Binder design against the copper chaperone NosL

The binder in this study covers a patch of loops on the copper chaperone NosL, a surface that mixes methionines and prolines with polar and charged residues. All structures are computed, and each effect on binding is a judgment drawn from how a model rates the predicted interface, with nothing measured.

The target sequence: MLKQQTLCLLLVYLLLFSCSVEPTPINYGKEACHFCKMNIVDQQHGTEIVTKKGKVFKYDAIECMLQDFKNIAVNDIALFLVNTYDHPANLSDATQTTYLKCEAIPSPMGAFLTAFSSQKEALKTKETKGGEIFDWQELNQTFSKK

The starting design, a helical minibinder of 68 residues: QSLAERIKSLSKDELEEFVRLAEERLPESKHKYVDRMAYIVRKWEANGGGKGREEAIEQIASHLEAAA

In silico complex, binder last:
Amino acid sequence: MLKQQTLCLLLVYLLLFSCSVEPTPINYGKEACHFCKMNIVDQQHGTEIVTKKGKVFKYDAIECMLQDFKNIAVNDIALFLVNTYDHPANLSDATQTTYLKCEAIPSPMGAFLTAFSSQKEALKTKETKGGEIFDWQELNQTFSKK
Amino acid sequence: QSLAERIKSLSKDELEEFVRLAEERLPESKHKYVDRMAYIVRKWEANGGGKGREEAIEQIASHLEAAA
Repeated sequence: MLKQQTLCLLLVYLLLFSCSVEPTPINYGKEACHFCKMNIVDQQHGTEIVTKKGKVFKYDAIECMLQDFKNIAVNDIALFLVNTYDHPANLSDATQTTYLKCEAIPSPMGAFLTAFSSQKEALKTKETKGGEIFDWQELNQTFSKK
Repeated sequence: QSLAERIKSLSKDELEEFVRLAEERLPESKHKYVDRMAYIVRKWEANGGGKGREEAIEQIASHLEAAA
């Protein structure tokens, strides 16, 4: 039988394993998209979902995340994260970025969706490459309908 | 690689048409490979054509083999 001190230490240890809602970096070229199962290689189009219980789902494209989160209860999601065109390999809050649908910027699974760190950067790119700007709410209403 | 050698003789426009035909002929369960092939061709085009051409051809051949 465990001593009272040993039991208390085990209980504290179990509490230290409580779920964390922290993002994890995408290991490009070495991880597969949770939705389409293809390698995540594009450092400007990767995405991530972190649940309130700390489970992490990684995707190769915005379109893959938008399709897969239909299968996740919205109340269970803590973070939506996205790489941006202007800051490759960096994960930003997907709810705060500006999106461009632009055929001149291909995306890994074909929706032509690209995130930018600001509306200013998205507009700058739209001026030279064309396309249509969305915020997060408009993006979901247009590309993530159930 | 015989398939990769065959693909090397195609222009970008011919590769785009080939990808479109693959979409028509392959079952829906294989369409993720078609979508990725289309991305590879378009990214090659967006990067100015010459850069990454060899890599793009190898990736297309790999996806066609996986789709078979």

Each variant is built from the best design so far, called the reference, and compared with it. All changes are in the binder.

Q: Tyrosine 33, in the binder's third helix, rests against the target's Met38. What happens on changing tyrosine 33 to glutamate?

A: The variant scores below the starting design, which remains the reference. The binder can no longer be placed on the target with confidence. A charged carboxylate is probably a poorer neighbor for methionine than an aromatic ring is.

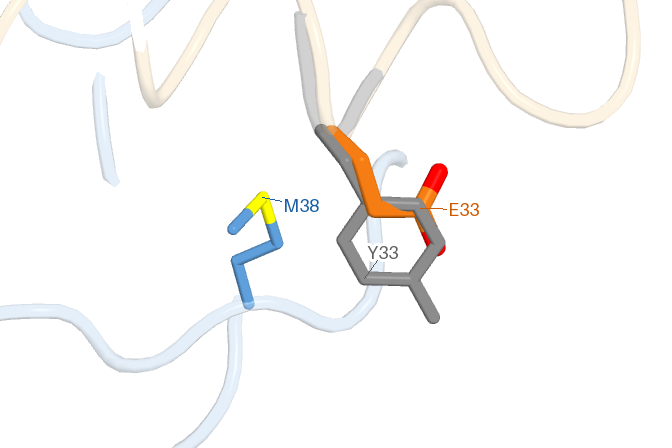
Tyrosine 33 to glutamate, laid onto the reference pose beside target Met38, with the old side chain gray, the new one orange and the target blue. Only one of the repeated predictions is pictured each time, with dashes for its possible hydrogen bonds; the description keeps to bonds found in a majority of the models.

Q: Alanine 46, further along that helix, only grazes the target's Ala104 and Pro106. What does changing alanine 46 to leucine do?

A: The modelled interface improves, and this variant becomes the reference. Leu46 settles against Pro106, although the binder's Lys43 loses its salt bridge to target Asp42. The longer nonpolar side chain likely covers a proline ring that alanine can hardly reach.

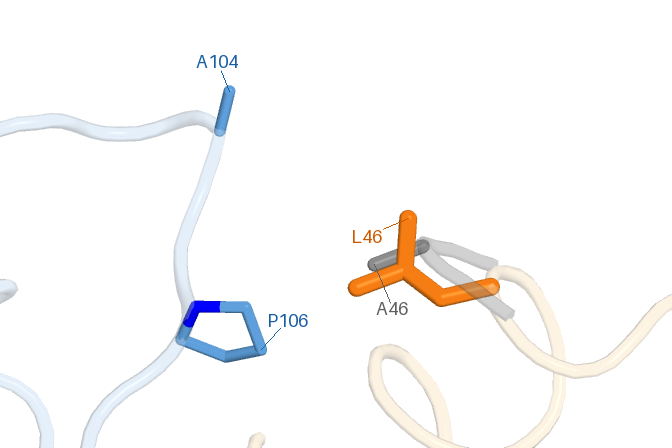
Alanine 46 to leucine, with target Ala104 and Pro106.

Q: Arginine 42 lies against the target's Pro106 and Phe112. How does the design respond to changing arginine 42 to leucine?

A: The modelled interaction gets much weaker, and the change is dropped. No reliable binding position emerges. Leucine suits nonpolar partners in principle, so arginine's reach or its flat, charged tip may be what matters here.

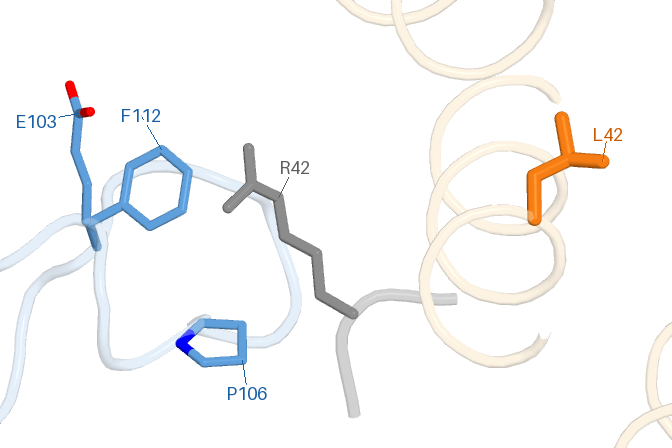
Arginine 42 to leucine, overlaid on the reference pose near target Glu103, Pro106 and Phe112.

Q: Lysine 32 hydrogen-bonds to the backbone of target Cys36, and leucine 46 covers target Pro106. Arginine 36 touches the target's Met38 and Met109, hydrogen-bonds to its backbone at Asn39 and Pro108, and forms a salt bridge with its Asp60. What follows from changing lysine 32 to histidine, arginine 36 to tyrosine and leucine 46 to glutamate?

A: This variant scores far below the reference, and its placement is uncertain. Tyrosine cannot replace the salt bridge, which is one plausible cause, but any of the three changes could contribute.

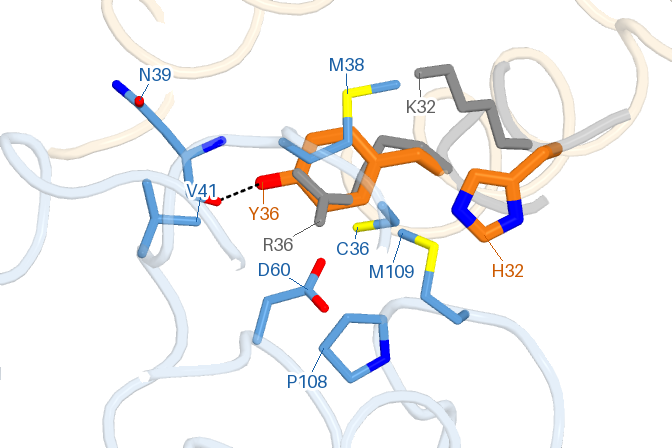
Arginine 36 to tyrosine and lysine 32 to histidine, with target residues including Cys36, Met38 and Asp60.

Q: What about changing lysine 32 to isoleucine and arginine 42 to valine, where the old residues meet the target's Cys36 backbone and its Pro106 and Phe112, respectively?

A: The modelled interface deteriorates sharply, leaving no dependable contacts to inspect. Both replacements are shorter and branch near the backbone, so they may fall short of their partners and suit the helix less well.

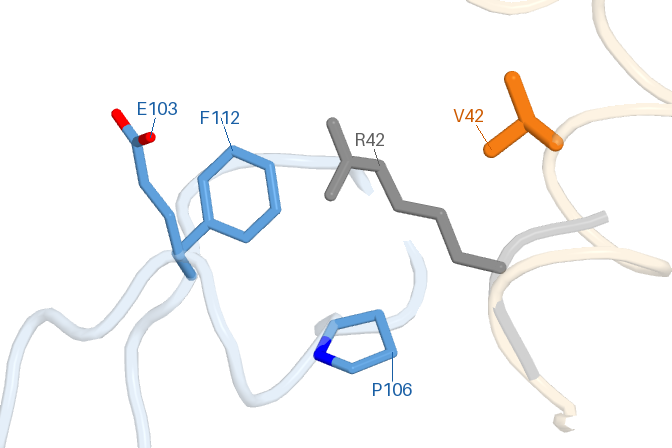
Arginine 42 to valine, overlaid on the reference pose near target Glu103, Pro106 and Phe112.

Q: Lysine 32 bonds to target Cys36, arginine 36 pairs with target Asp60, and lysine 43 now leans on target Pro106. What comes of changing lysine 32 to methionine, arginine 36 to phenylalanine and lysine 43 to tryptophan?

A: Together they are expected to reduce affinity greatly, and the binder finds no clear position. Trading three positive side chains for largely nonpolar ones probably sacrifices useful polar bonds, though the individual costs are unknown.

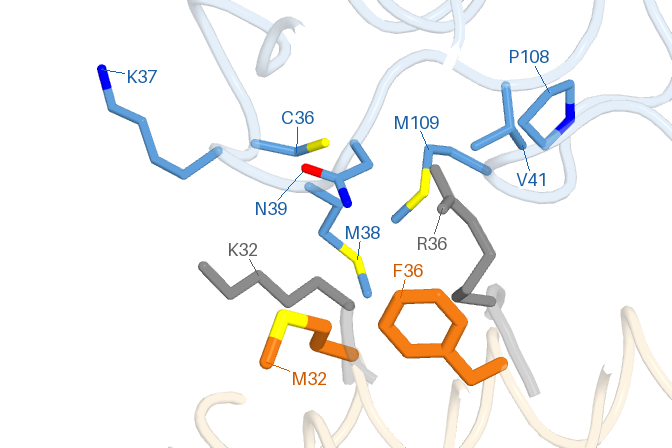
Arginine 36 to phenylalanine and lysine 32 to methionine, overlaid on the reference pose near target Cys36, Met38 and Met109.

Q: Arginine 36 combines its polar bonds with contact to the target's Met38 and Met109. What if the only change is arginine 36 to phenylalanine?

A: The design scores far below the reference, with no trustworthy placement. A phenyl ring could sit against methionines but offers neither charge nor hydrogen-bond donors, suggesting that nonpolar contact alone is insufficient here.

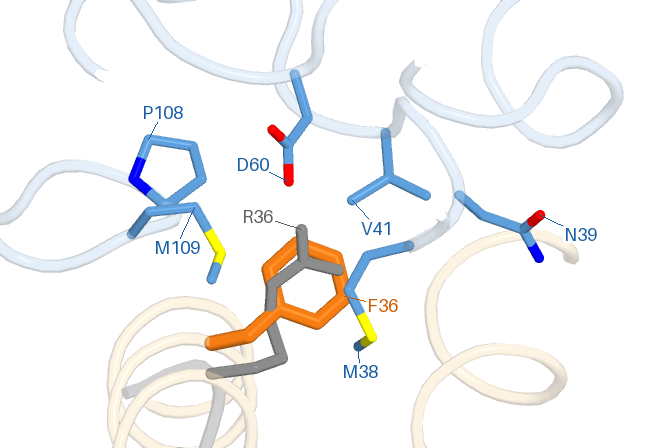
Arginine 36 to phenylalanine, with target residues including Met38, Asp60 and Met109.

Q: Aspartate 35 sits against the target's Met109. What is the effect of reversing its charge, changing aspartate 35 to lysine?

A: The modelled interaction is essentially unchanged, so the reference stays. Lys35 still touches Met109, while the binder's Arg36 loses its contact with that residue. The sign of the charge seems to matter little beside this uncharged partner.

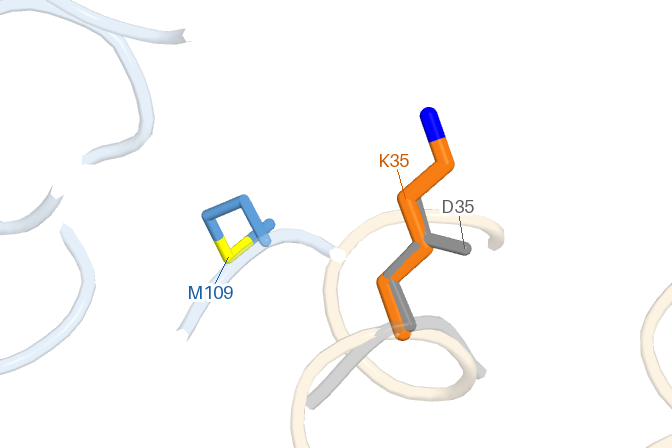
Aspartate 35 to lysine, with target Met109.

Q: Tyrosine 39 hydrogen-bonds to the target's Asp42 and lies along its Pro106, Ser107 and Pro108, while aspartate 35 and arginine 36 both touch its Met109. How does the design fare on changing aspartate 35 to glutamine, arginine 36 to phenylalanine and tyrosine 39 to leucine?

A: The modelled interface deteriorates badly, and the binder's position is unresolved. Phenylalanine at 36 has a large effect by itself, so little can be inferred about the other two changes.

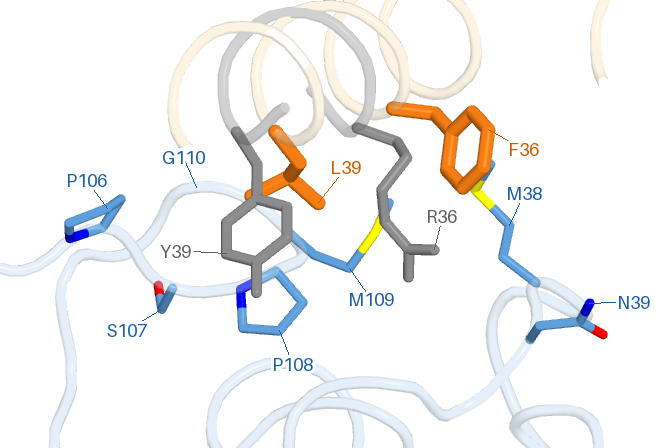
Arginine 36 to phenylalanine and tyrosine 39 to leucine, overlaid on the reference pose near target Met38, Pro106 and Pro108.

Q: Aspartate 35 contacts target Met109, and histidine 63, in the fourth helix, contacts target Met38. What results from changing aspartate 35 to tyrosine and histidine 63 to isoleucine?

A: The pair is expected to enhance affinity greatly, and both join Leu46 in the new reference. Tyr35 lies against Met109 and Ile63 against Met38. The partners are the same, but more hydrophobic side chains plausibly fit them better. How the gain divides between the two changes is unknown.

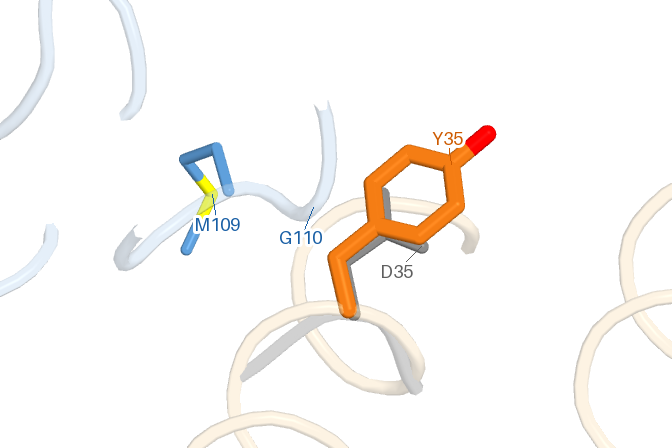
Aspartate 35 to tyrosine, with target Met109 and Gly110.

Q: Lysine 32 now rests on the target's Cys36 and Met38 while keeping its hydrogen bond, and arginine 36 retains its network around target Asp60. What happens on changing lysine 32 to histidine and arginine 36 to lysine?

A: The modelled interaction gets far weaker, with no convincing arrangement of the two proteins. Lysine keeps the charge at 36 but lacks arginine's broad array of hydrogen-bond donors. That may matter, though histidine at 32 could also be responsible.

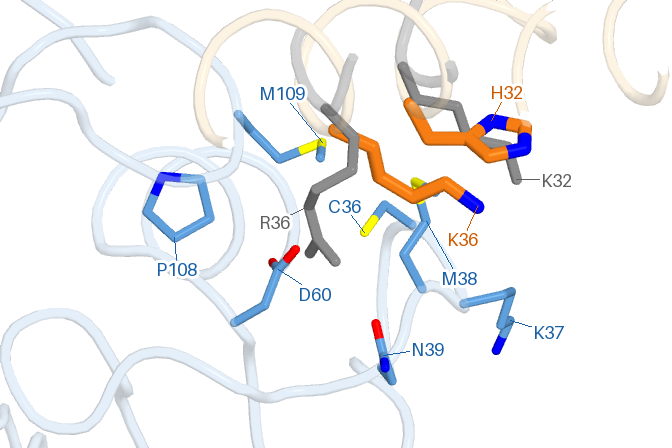
Arginine 36 to lysine and lysine 32 to histidine, overlaid on the reference pose near target Cys36, Met38 and Asp60.

Q: Serine 2, in a loop, and arginine 6, in the first helix, have no lasting contact with the target, while leucine 46 touches its Pro106. What does changing serine 2 to proline, arginine 6 to leucine and leucine 46 to arginine do?

A: The result scores far below the reference. Arg46 still meets Pro106 and the other two remain out of steady contact, so the contacts do not explain the drop. Charge at 46 or an effect on the binder's fold might contribute.

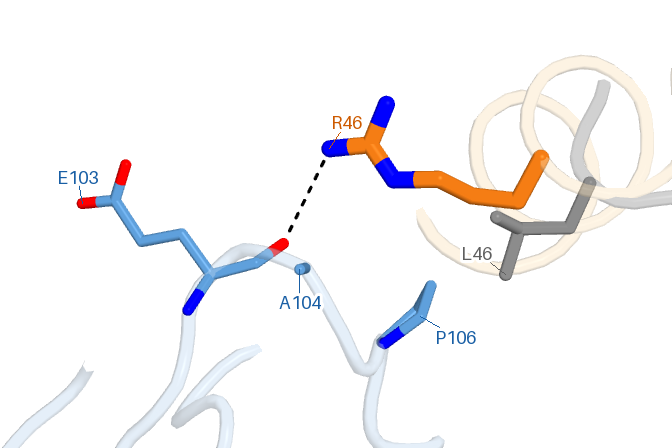
Leucine 46 to arginine, with target Glu103, Ala104 and Pro106.

Q: Arginine 42, lysine 43 and leucine 46 gather around target Pro106, with the arginine also reaching target Phe112. What follows from changing arginine 42 to isoleucine, lysine 43 to glycine and leucine 46 to methionine?

A: A large reduction in affinity is expected, and the binder cannot be reliably positioned. This fits the earlier cost of replacing Arg42 alone, and glycine may also loosen the helix.

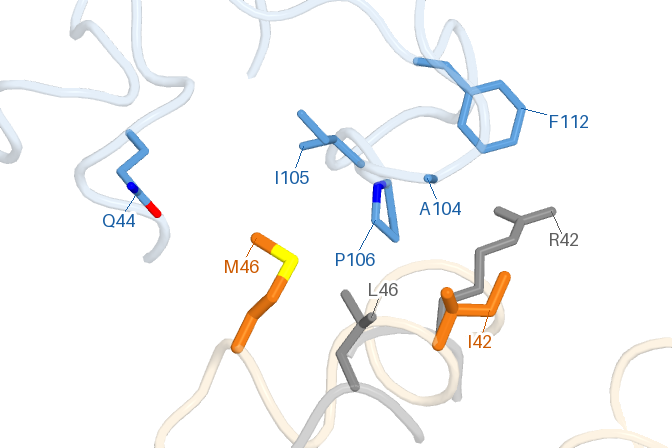
Arginine 42 to isoleucine and leucine 46 to methionine, with target residues including Ala104, Pro106 and Phe112.

Q: Tyrosine 35 lies against the target's Met109. How does changing tyrosine 35 to histidine turn out?

A: The modelled interface deteriorates markedly, and tyrosine stays. His35 still touches Met109, but the binder's Lys32 loses contact with target Met38. In this sequence, the smaller ring may let the helix sit differently.

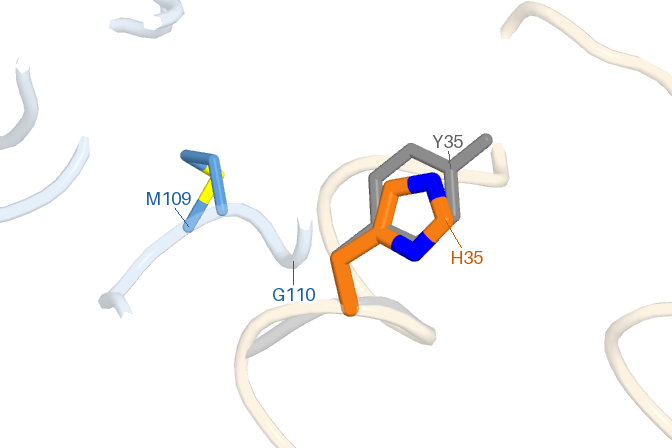
Tyrosine 35 to histidine, with target Met109 and Gly110.

Q: Lysine 32 meets the target's Cys36 and Met38, and arginine 42 its Pro106 and Phe112. What about changing lysine 32 to isoleucine and arginine 42 to aspartate?

A: This pair scores far below the reference and leaves the binding position in doubt. Isoleucine cannot make lysine's side-chain hydrogen bond, and short, negative aspartate is likely a poor cover for proline and phenylalanine rings.

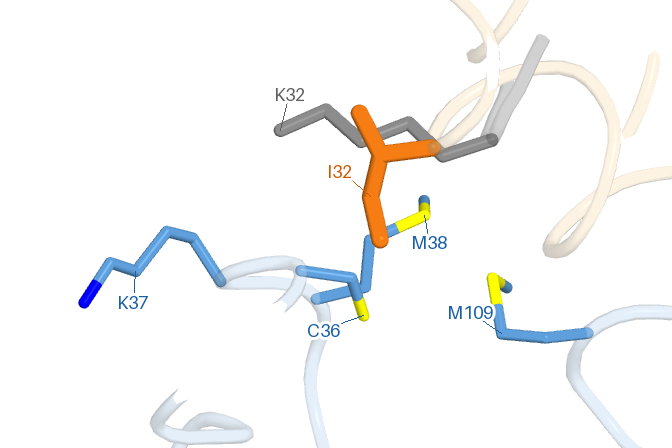
Lysine 32 to isoleucine, overlaid on the reference pose near target Cys36, Lys37, Met38 and Met109.

Q: Lysine 32 bonds to target Cys36 at one end of the contact strip, and leucine 46 covers target Pro106 at the other. What comes of changing lysine 32 to leucine and leucine 46 to arginine?

A: The modelled interaction becomes much weaker, and no well-defined complex is predicted. Losing the hydrogen bond and putting charge beside the proline are both possible causes, and this variant cannot separate them.

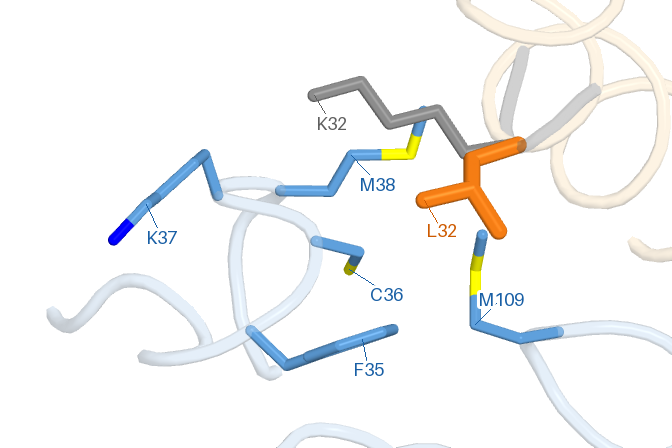
Lysine 32 to leucine, with target residues including Phe35, Cys36 and Met38.

Q: Tyrosine 33 now just brushes target Met38, arginine 36 pairs with target Asp60, and lysine 43 touches target Pro106. What is the effect of changing tyrosine 33 to phenylalanine, arginine 36 to lysine and lysine 43 to isoleucine?

A: The combination is expected to reduce affinity sharply, and its contacts are too uncertain to read. Both variants with lysine at 36 fare poorly, hinting that charge alone is insufficient, although neither isolates that change.

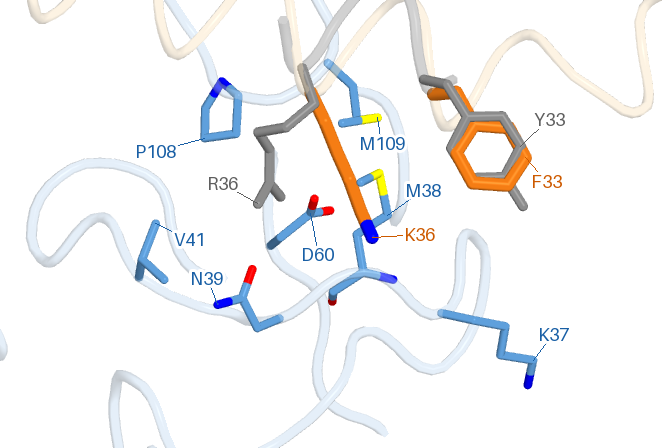
Arginine 36 to lysine and tyrosine 33 to phenylalanine, overlaid on the reference pose near target Met38, Asn39 and Asp60.

Q: Lysine 8 and glutamate 16, in the first and second helices, make no persistent target contact, while tyrosine 35 rests on target Met109. What results from changing lysine 8 to leucine, glutamate 16 to aspartate and tyrosine 35 to histidine?

A: The variant scores above the reference and replaces it. His35 touches Met109, and neither Leu8 nor Asp16 steadily engages the target. Because histidine alone is strongly unfavorable in the same reference, one or both accompanying changes must account for the reversal. Their contacts do not explain it, though an effect on the binder's own helices is possible.

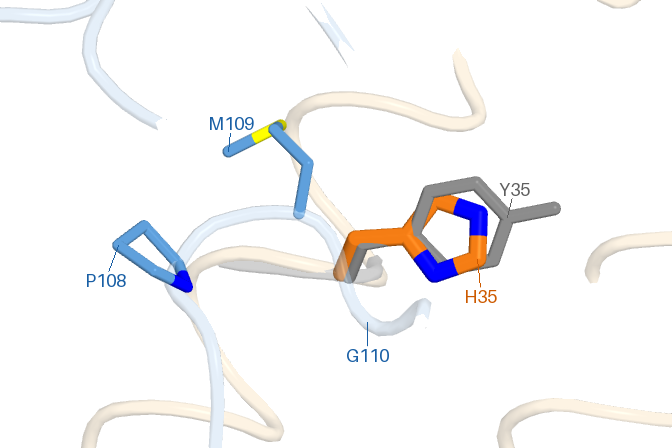
Tyrosine 35 to histidine, with target Pro108, Met109 and Gly110.

That variant is the best overall and scores far above the start, with a confidently predicted interface. It carries Leu8, Asp16, His35, Leu46 and Ile63.

Its sequence: QSLAERILSLSKDELDEFVRLAEERLPESKHKYVHRMAYIVRKWELNGGGKGREEAIEQIASILEAAA

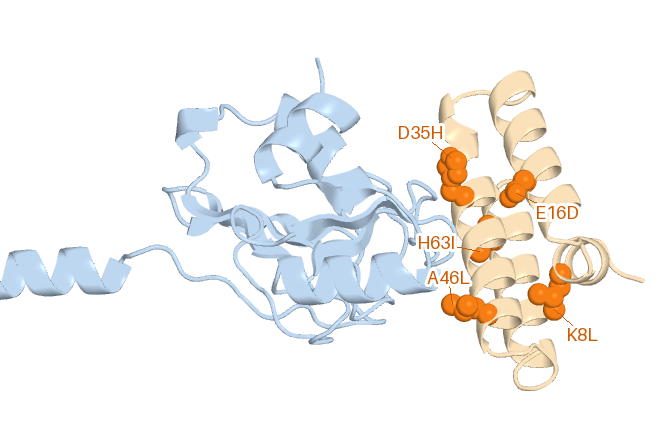
The whole final complex, with the target pale blue, the binder pale orange and side chains that differ from the start as orange spheres.

The predictions favor a binder that lays one helix across these NosL loops, with arginine at positions 36 and 42, where single replacements are very costly. In the final model, Arg36 touches the target's Met38 and Met109, hydrogen-bonds to its Asn39 and pairs with its Asp60, while Arg42 spans its Pro106 and Phe112. The binder's Lys32 and Tyr39 add hydrogen bonds to target Cys36 and Asp42 and seem worth keeping, though neither is changed alone.

Around that core, the predictions favor leucine at 46 against target Pro106, and tyrosine over glutamate at 33 beside target Met38. Isoleucine at 63 also meets Met38, but its support comes from a paired change. The best-scoring designs put a ring at 35 against target Met109, with the choice of tyrosine or histidine depending on the rest of the binder. The changes to avoid are shorter or uncharged substitutes for either arginine, negative charge at 33 and, less certainly, charge at 46.